# Side-chain swaps in a minibinder against an HxlR-type helix-turn-helix protein

A site that mixes aromatic rings, charged groups and exposed backbone poses a chemical problem: a binder must cover the nonpolar patches while replacing the water around the polar ones. The target here, an HTH hxlR-type domain-containing protein from Bacillota, presents such a surface across its helices, strands and loops.

Target sequence: MAKLKREYTCSLLLTMDLVGGKWKLLILWHIMHGDNRFSLLQKGIPDITEKMLTTQLREMELTGLIYRTVICEKPLNVHYAISEQYPQLNILVDSLCDFSKLYGEKNNIIVND

Starting minibinder, 90 residues: SKLTDQDVRYQLYNNRYLVRYFRKKLAKLKKGELTEAQKQDLIGRAKNAIEDLEAIIRALPGDERFPEAYEEFKSLRDFFKSALEALEAS

The predicted pose of the binder on its target:
Amino acid sequence: MAKLKREYTCSLLLTMDLVGGKWKLLILWHIMHGDNRFSLLQKGIPDITEKMLTTQLREMELTGLIYRTVICEKPLNVHYAISEQYPQLNILVDSLCDFSKLYGEKNNIIVND
Amino acid sequence: SKLTDQDVRYQLYNNRYLVRYFRKKLAKLKKGELTEAQKQDLIGRAKNAIEDLEAIIRALPGDERFPEAYEEFKSLRDFFKSALEALEAS
């Protein structure tokens, strides 16, 4: 469970606490591309457990990377959104995808997004 | 439910991003540059976007507090409906 420190010796250590691990960048990518509900995220990331997805979403909400909207309470309908506070986050995710596609092209790894 | 100004802003921000993403993909569709797998993925995403926008439209009080946002959400939904038609016709 990642709580942010008050001081970091390197900016990339803060980056890893914000979006590190197996799941956070994947979740952000899916939210950016319309998988903005819990059930859609589960379908888009079939290997993630329900408990893990809950934890990852709460951590990113706490750090302000995503925003949670209750559209309707009965039945409960909740949408997640990328925070507009950090427009660089959308750019970061897109850039990581572009890098991975270039790497895959040069190394015969198929990327089908 | 009662959506806040912040709720509305974040929903618009994210749907505007998704529209820009779809515009790039639709340009590739016109050039014949999308695979069948990519088209099916976009069809699913368009259907989900329409469903989500209709939920937002139902949650807003029409023209009462957010008249400009209400019209924009309807315009965004109509964009995804048109995108879906184009993808399904290809």

Every structure is predicted, and every verdict on binding is calculated from the modelled interface rather than measured. Each variant is built on and compared with the reference, the best design so far, which is initially the starting sequence. Swaps always refer to binder residues.

## Ser1Lys/Lys25Gln

This pair leaves predicted binding essentially unchanged and is not kept. At the binder's N-terminus, Ser1 hydrogen-bonds to the backbone of target Ile71, whereas lysine rests against target Glu73. In the first helix, position 25 gives up a marginal contact with target Asp113, while binder Leu18 gains one with target Gly34.

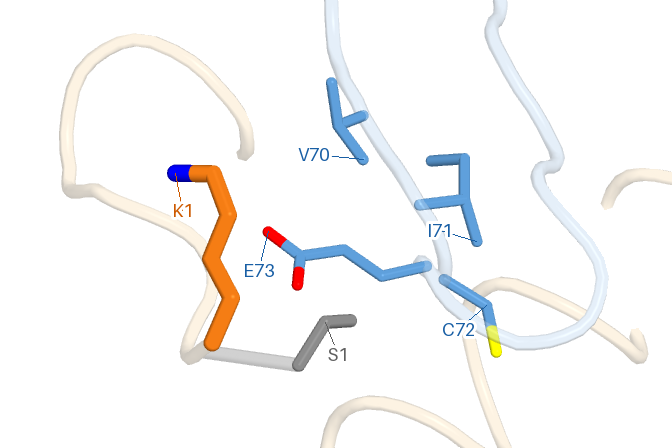
Ser1Lys beside target Ile71 and Glu73, with the old side chain in gray, the new one in orange and target residues in blue. Throughout, dashed lines are the polar contacts of just the one model drawn; a bond that most other predictions lack is treated as absent in the text.

## Gln6Phe/Arg45Tyr

The calculation strongly disfavors this variant. In the reference, Gln6 of the first helix lies against target Tyr67. Arg45 of the second helix leans on target Trp29, hydrogen-bonds to the backbone of target His33 and forms a salt bridge with target Asp35. The variant has no reliable binding pose, so its contacts cannot be read, and neither swap can be singled out.

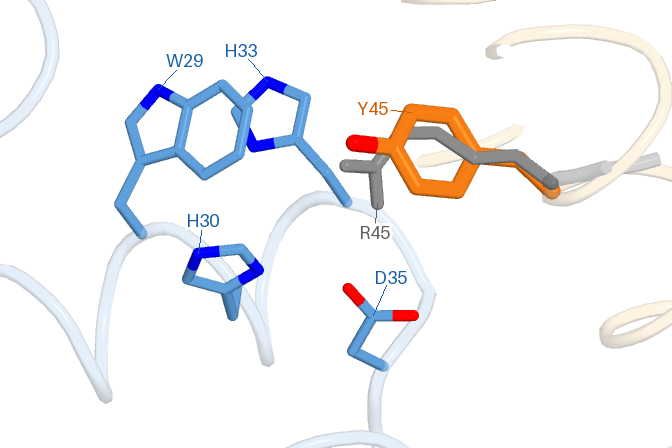
Arg45Tyr with target Trp29, His30, His33 and Asp35.

## Asp7Ala

Asp7Ala performs on a par with the reference in silico and is not retained. The first-helix aspartate hydrogen-bonds to target Tyr67 and Thr69; alanine merely touches Thr69, while binder Tyr13 adds contact with target Asn90. The lost bonds may do little more than repay the cost of stripping water from a carboxylate.

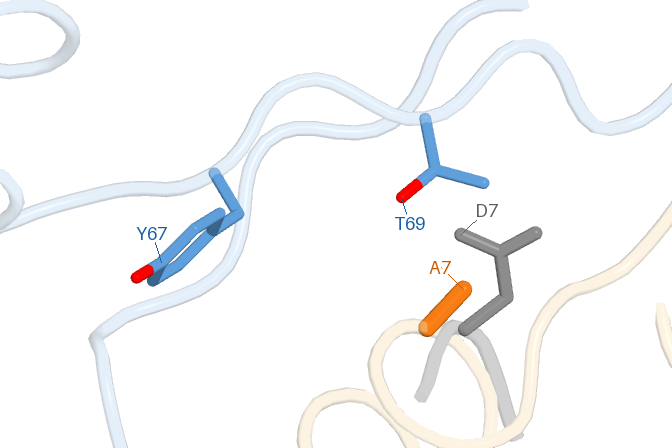
Asp7Ala with target Tyr67 and Thr69.

## Ser1Leu

The calculation is indifferent to Ser1Leu, so serine stays. Leucine exchanges the hydrogen bond to the backbone of target Ile71 for contact with target Val70 and Glu73. With lysine also tolerated, the terminus appears undemanding.

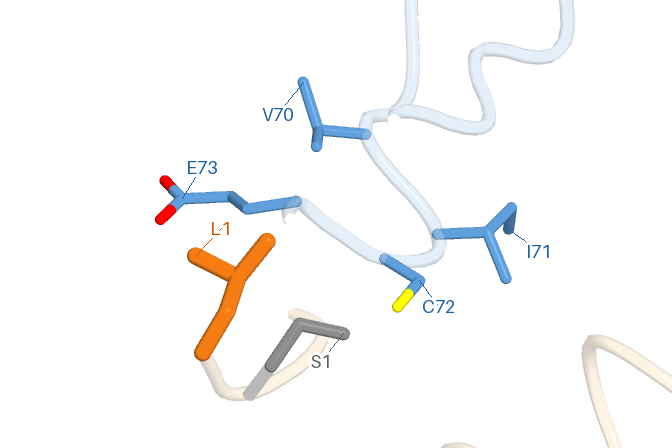
Ser1Leu with target Val70, Ile71, Cys72 and Glu73.

## Arg45Ser

Arg45Ser is predicted to diminish binding. Serine preserves the hydrogen bond to the backbone of target His33 but loses both the packing with target Trp29 and the salt bridge to target Asp35. This single swap suggests that the backbone bond is not enough, and that arginine's reach and flat, charged tip suit a site with a ring beside a carboxylate.

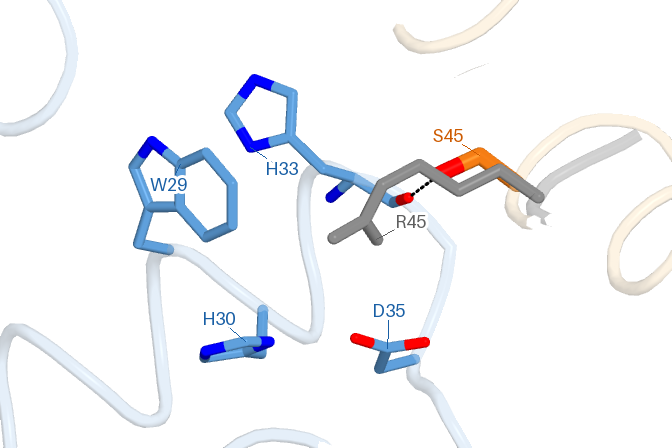
Arg45Ser with target Trp29, His30, His33 and Asp35.

## Arg9Pro/Ile56Arg

Together these swaps underperform in silico. Proline removes the first helix's salt bridge to target Glu84 and, lacking an amide hydrogen, may strain that helix. In the second helix, Ile56 sits against target His79, but arginine only grazes target Ile71. Binder Asp7 and Tyr10 also lose hydrogen bonds, and new contacts from binder Tyr13 and Asn48 apparently fail to compensate. Either swap could be responsible.

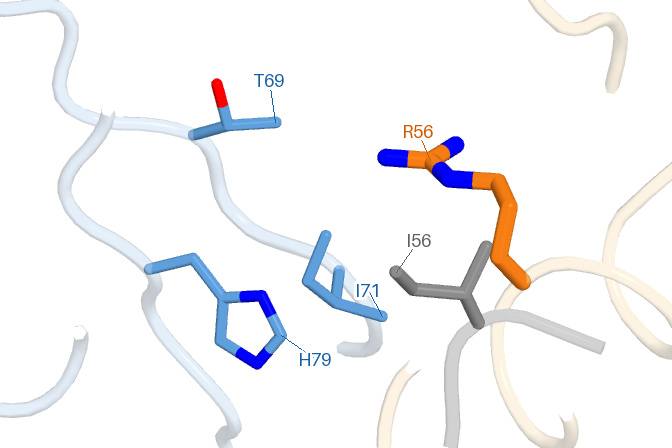
Ile56Arg with target Thr69, Ile71 and His79.

## Gln38Met

Predicted binding holds steady with Gln38Met, which is not adopted. Either side chain at this second-helix position only brushes target Asp113, probably too lightly for polarity to matter.

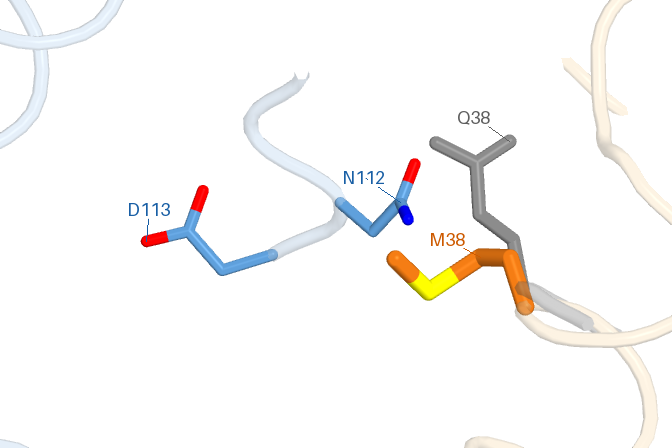
Gln38Met near target Asn112 and Asp113.

## Glu51Asp

Glu51Asp is neutral in the calculation and is set aside. The shorter acid in the second helix loses the salt bridge to target Arg37. Binder Asp52 also pairs with that arginine, which may make the glutamate redundant.

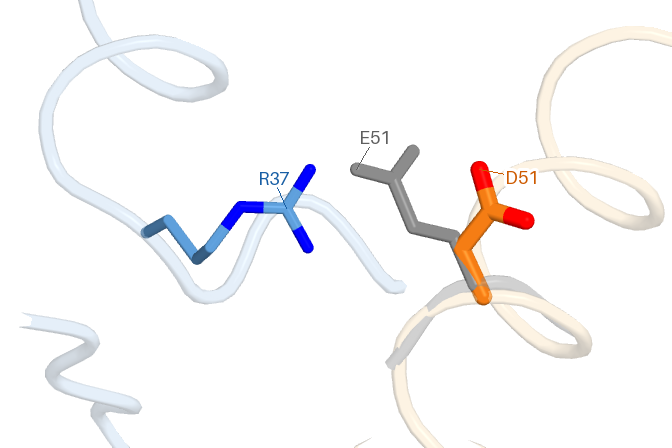
Glu51Asp beside target Arg37.

## Leu3Ile

This variant matches the reference in silico without replacing it. In the N-terminal loop, leucine nestles against target Ile71, while isoleucine, branched nearer the backbone, only skims target Val70 and Ile71. A new salt bridge between binder Lys2 and target Glu73 may offset the looser fit.

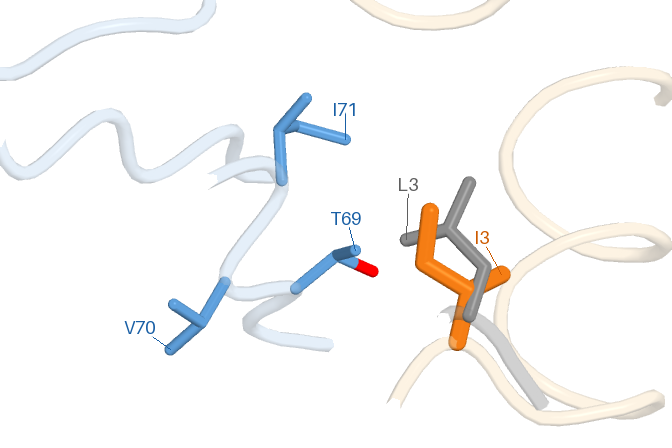
Leu3Ile with target Thr69, Val70 and Ile71.

## Tyr10His

Tyr10His is predicted to boost binding and becomes the reference. Both rings extend from the first helix to target Tyr67, Ser83 and Glu84, but tyrosine hydrogen-bonds to Ser83, whereas histidine bonds to the backbone of Glu84. Binder Tyr13 also gains contact with target Pro87. The smaller ring plausibly places its polar group better while preserving the packing.

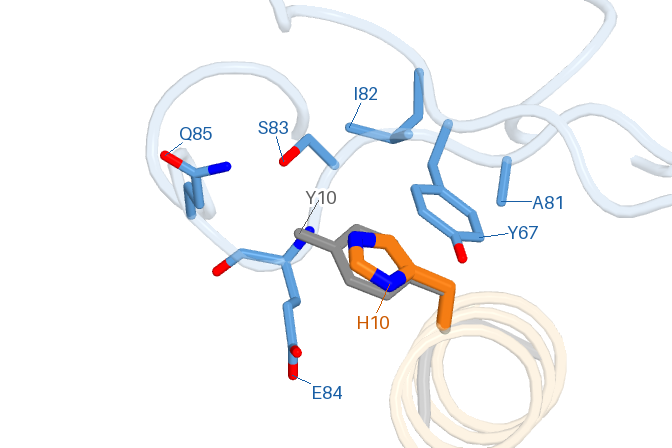
Tyr10His with target Tyr67 and the stretch from Ala81 to Gln85.

## Gln11Gly/Tyr17Trp

This first-helix pair outperforms the reference in silico and is carried forward alongside His10. Glycine abandons glutamine's hydrogen bonds to target Thr69 and His79. Tyr17 contacts target Met32 and Asn90 and hydrogen-bonds to target Asp94; tryptophan instead lies against target Asn90 and Ile91. Binder Lys25 gains a hydrogen bond to the backbone of target Asp113. The broader indole may cover the target helix better, or glycine may relieve crowding, but neither swap is tested alone.

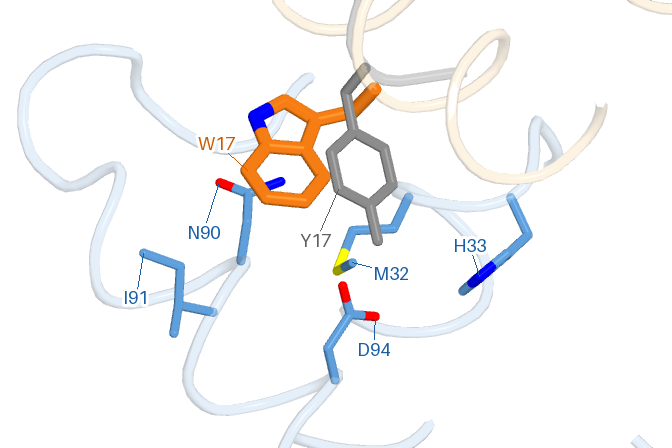
Tyr17Trp with target Met32, His33, Asn90, Ile91 and Asp94.

## His10Val/Arg45Lys

The calculation disfavors this combination. Valine retains only target Tyr67, losing histidine's contacts with target Ala81, Ser83 and Glu84, including the backbone bond. Lysine touches target His33 and still bonds to its backbone, yet engages neither Trp29 nor Asp35 on the target. Smaller gains and losses occur elsewhere. Positive charge alone does not reproduce arginine's contacts, although either swap could explain the decline.

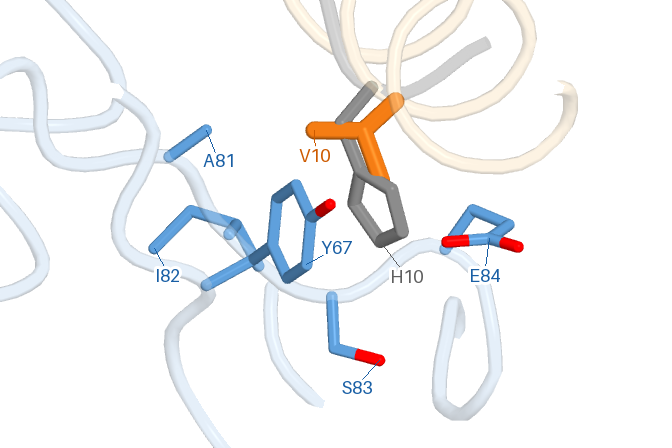
His10Val with target Tyr67 and the stretch from Ala81 to Glu84.

## Glu54Asp

Glu54Asp makes no appreciable difference to predicted binding, and glutamate remains. Neither acid at this second-helix position makes lasting contact with the target.

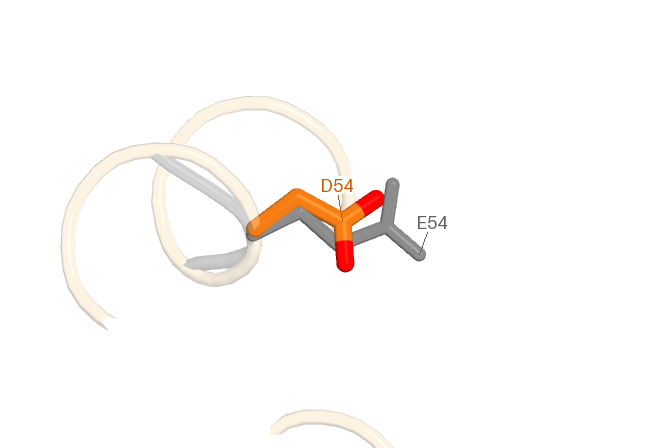
Glu54Asp, with no target residue close enough to be drawn.

## Arg9Lys/Arg45Thr

Replacing both arginines is predicted to diminish binding. Lys9 keeps the charge but only grazes target Glu84, without the salt bridge. Thr45 just reaches target His33 and Gly34, forfeiting arginine's packing, backbone bond and salt bridge. Binder Lys25 also loses its bond to target Asp113. The result agrees with Arg45Ser, leaving the cost of Lys9 uncertain.

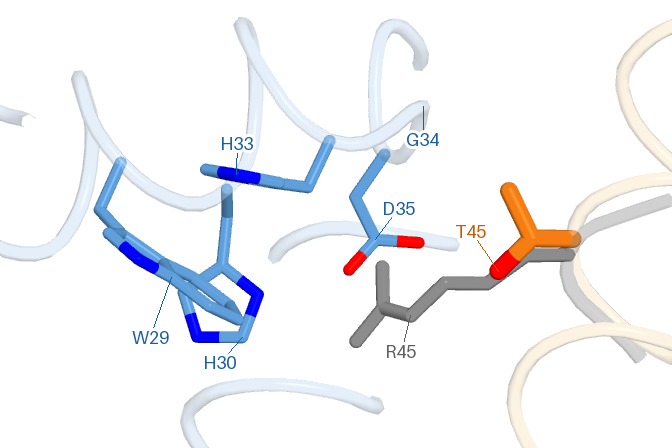
Arg45Thr with target Trp29, His30, His33, Gly34 and Asp35.

## Gln6His/Arg45Asn

This variant underperforms by a wide margin in silico. Histidine, like glutamine, rests against target Tyr67. Asparagine, like serine, holds the backbone of target His33 but misses target Trp29 and Asp35. Those losses probably contribute, though the contacts do not explain why the drop is so large, and His6 may share in it.

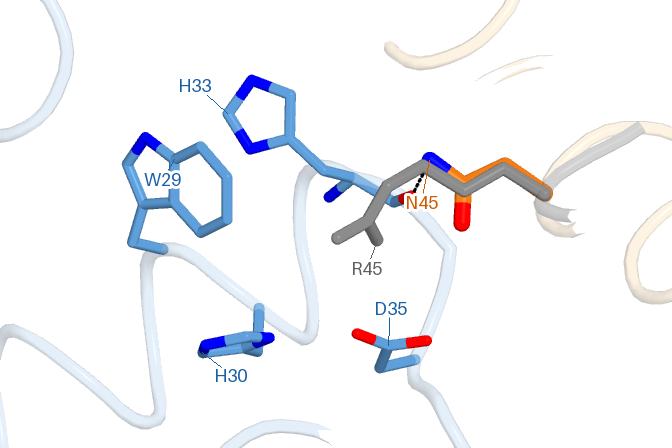
Arg45Asn with target Trp29, His30, His33 and Asp35.

## Asp7Thr/Arg9Tyr

These swaps are predicted to diminish binding sharply. Threonine keeps a hydrogen bond and packing with target Thr69 but lets go of target Tyr67. Tyrosine cannot form the salt bridge and hardly meets target Glu84, while binder Trp17 gains contact with target Met32. The tolerance of Asp7Ala casts suspicion on position 9, but that test used an earlier reference, and threonine's branching may itself unsettle the helix.

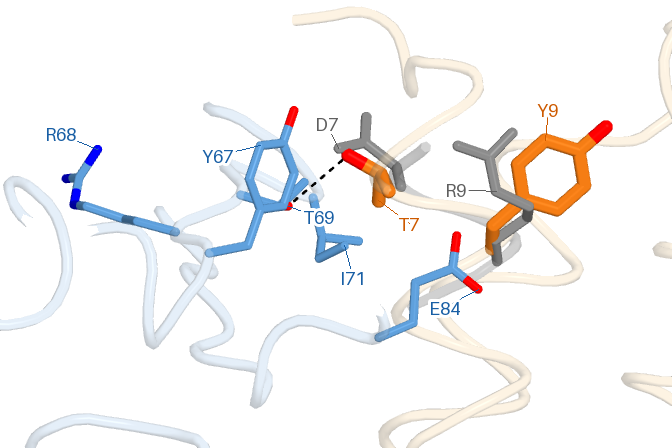
Asp7Thr/Arg9Tyr with target Tyr67, Arg68, Thr69, Ile71 and Glu84.

## Lys47Arg

The calculation rates Lys47Arg level with the reference, and lysine stays. This second-helix swap conserves charge, and neither side chain steadily engages the target.

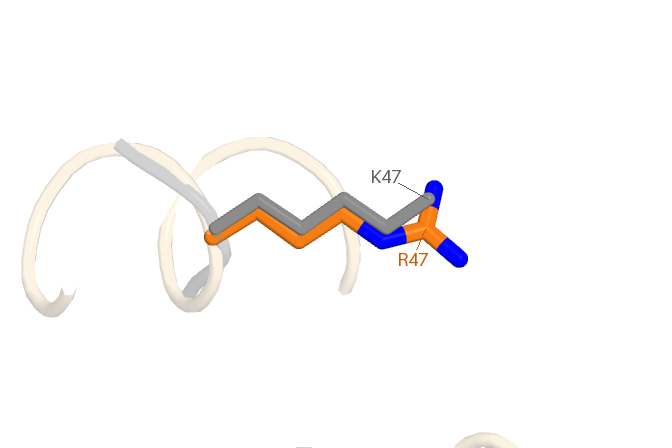
Lys47Arg, with no target residue near enough to be shown.

## Asn14Trp

Asn14Trp is heavily disfavored by the calculation. The first-helix asparagine fits against target Ala81. Tryptophan keeps that contact, reaches target Gly34 and Asn36, and hydrogen-bonds to the backbone of target Ile31. Although binder Arg45 also gains packing with target His33, binder Asp7 and Lys25 lose hydrogen bonds and binder Tyr13 loses packing with target Asn90. The bulky ring seems to win local contacts by displacing the rest of the helix.

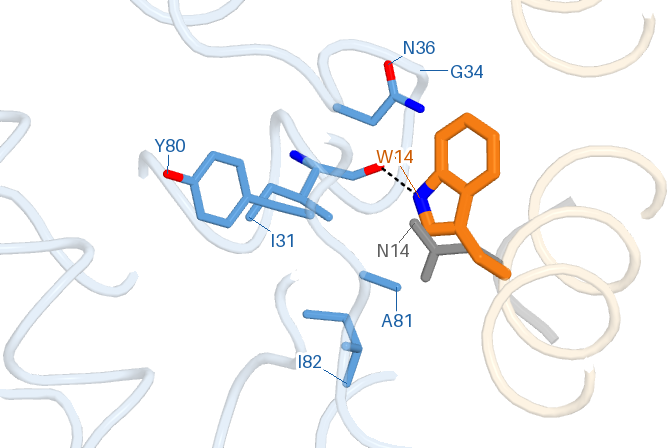
Asn14Trp with target Ile31, Gly34, Asn36, Tyr80, Ala81 and Ile82.

## What the target asks of a binder

The best design overall carries Tyr10His/Gln11Gly/Tyr17Trp. It far outperforms the starting design in silico, and its interface is predicted with confidence.

Final sequence: SKLTDQDVRHGLYNNRWLVRYFRKKLAKLKKGELTEAQKQDLIGRAKNAIEDLEAIIRALPGDERFPEAYEEFKSLRDFFKSALEALEAS

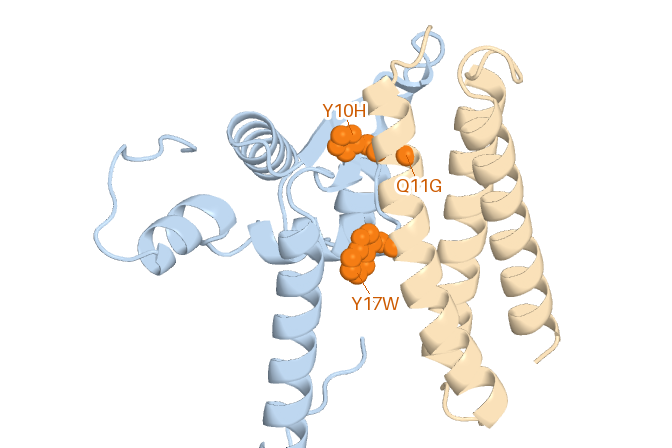
The final complex, with the target in pale blue, the binder in pale orange and the side chains that differ from the start as orange spheres.

The predictions favor arginine at binder position 45, spanning target Trp29, the His33 backbone and Asp35; every variant replacing it falls behind. At position 10 they favor histidine, a compact polar ring that contacts target Tyr67 and bonds to the Glu84 backbone. Trp17, against target Asn90 and Ile91, is favored together with Gly11. Arg9, paired with target Glu84, and Gln6, against target Tyr67, appear worth keeping, although the evidence comes only from double swaps.

The same caveat applies to nonpolar Ile56 against target His79. Binder Leu18 and Tyr21 against target His33, and Asp52 paired with target Arg37, also line the modelled interface but are untested. Binder positions 1, 3, 38, 47, 51 and 54 tolerate the swaps tried without gain. The calculations argue chiefly against shortening the side chain at position 45 and against replacing the compact Asn14 with a bulky ring, even one that makes new contacts.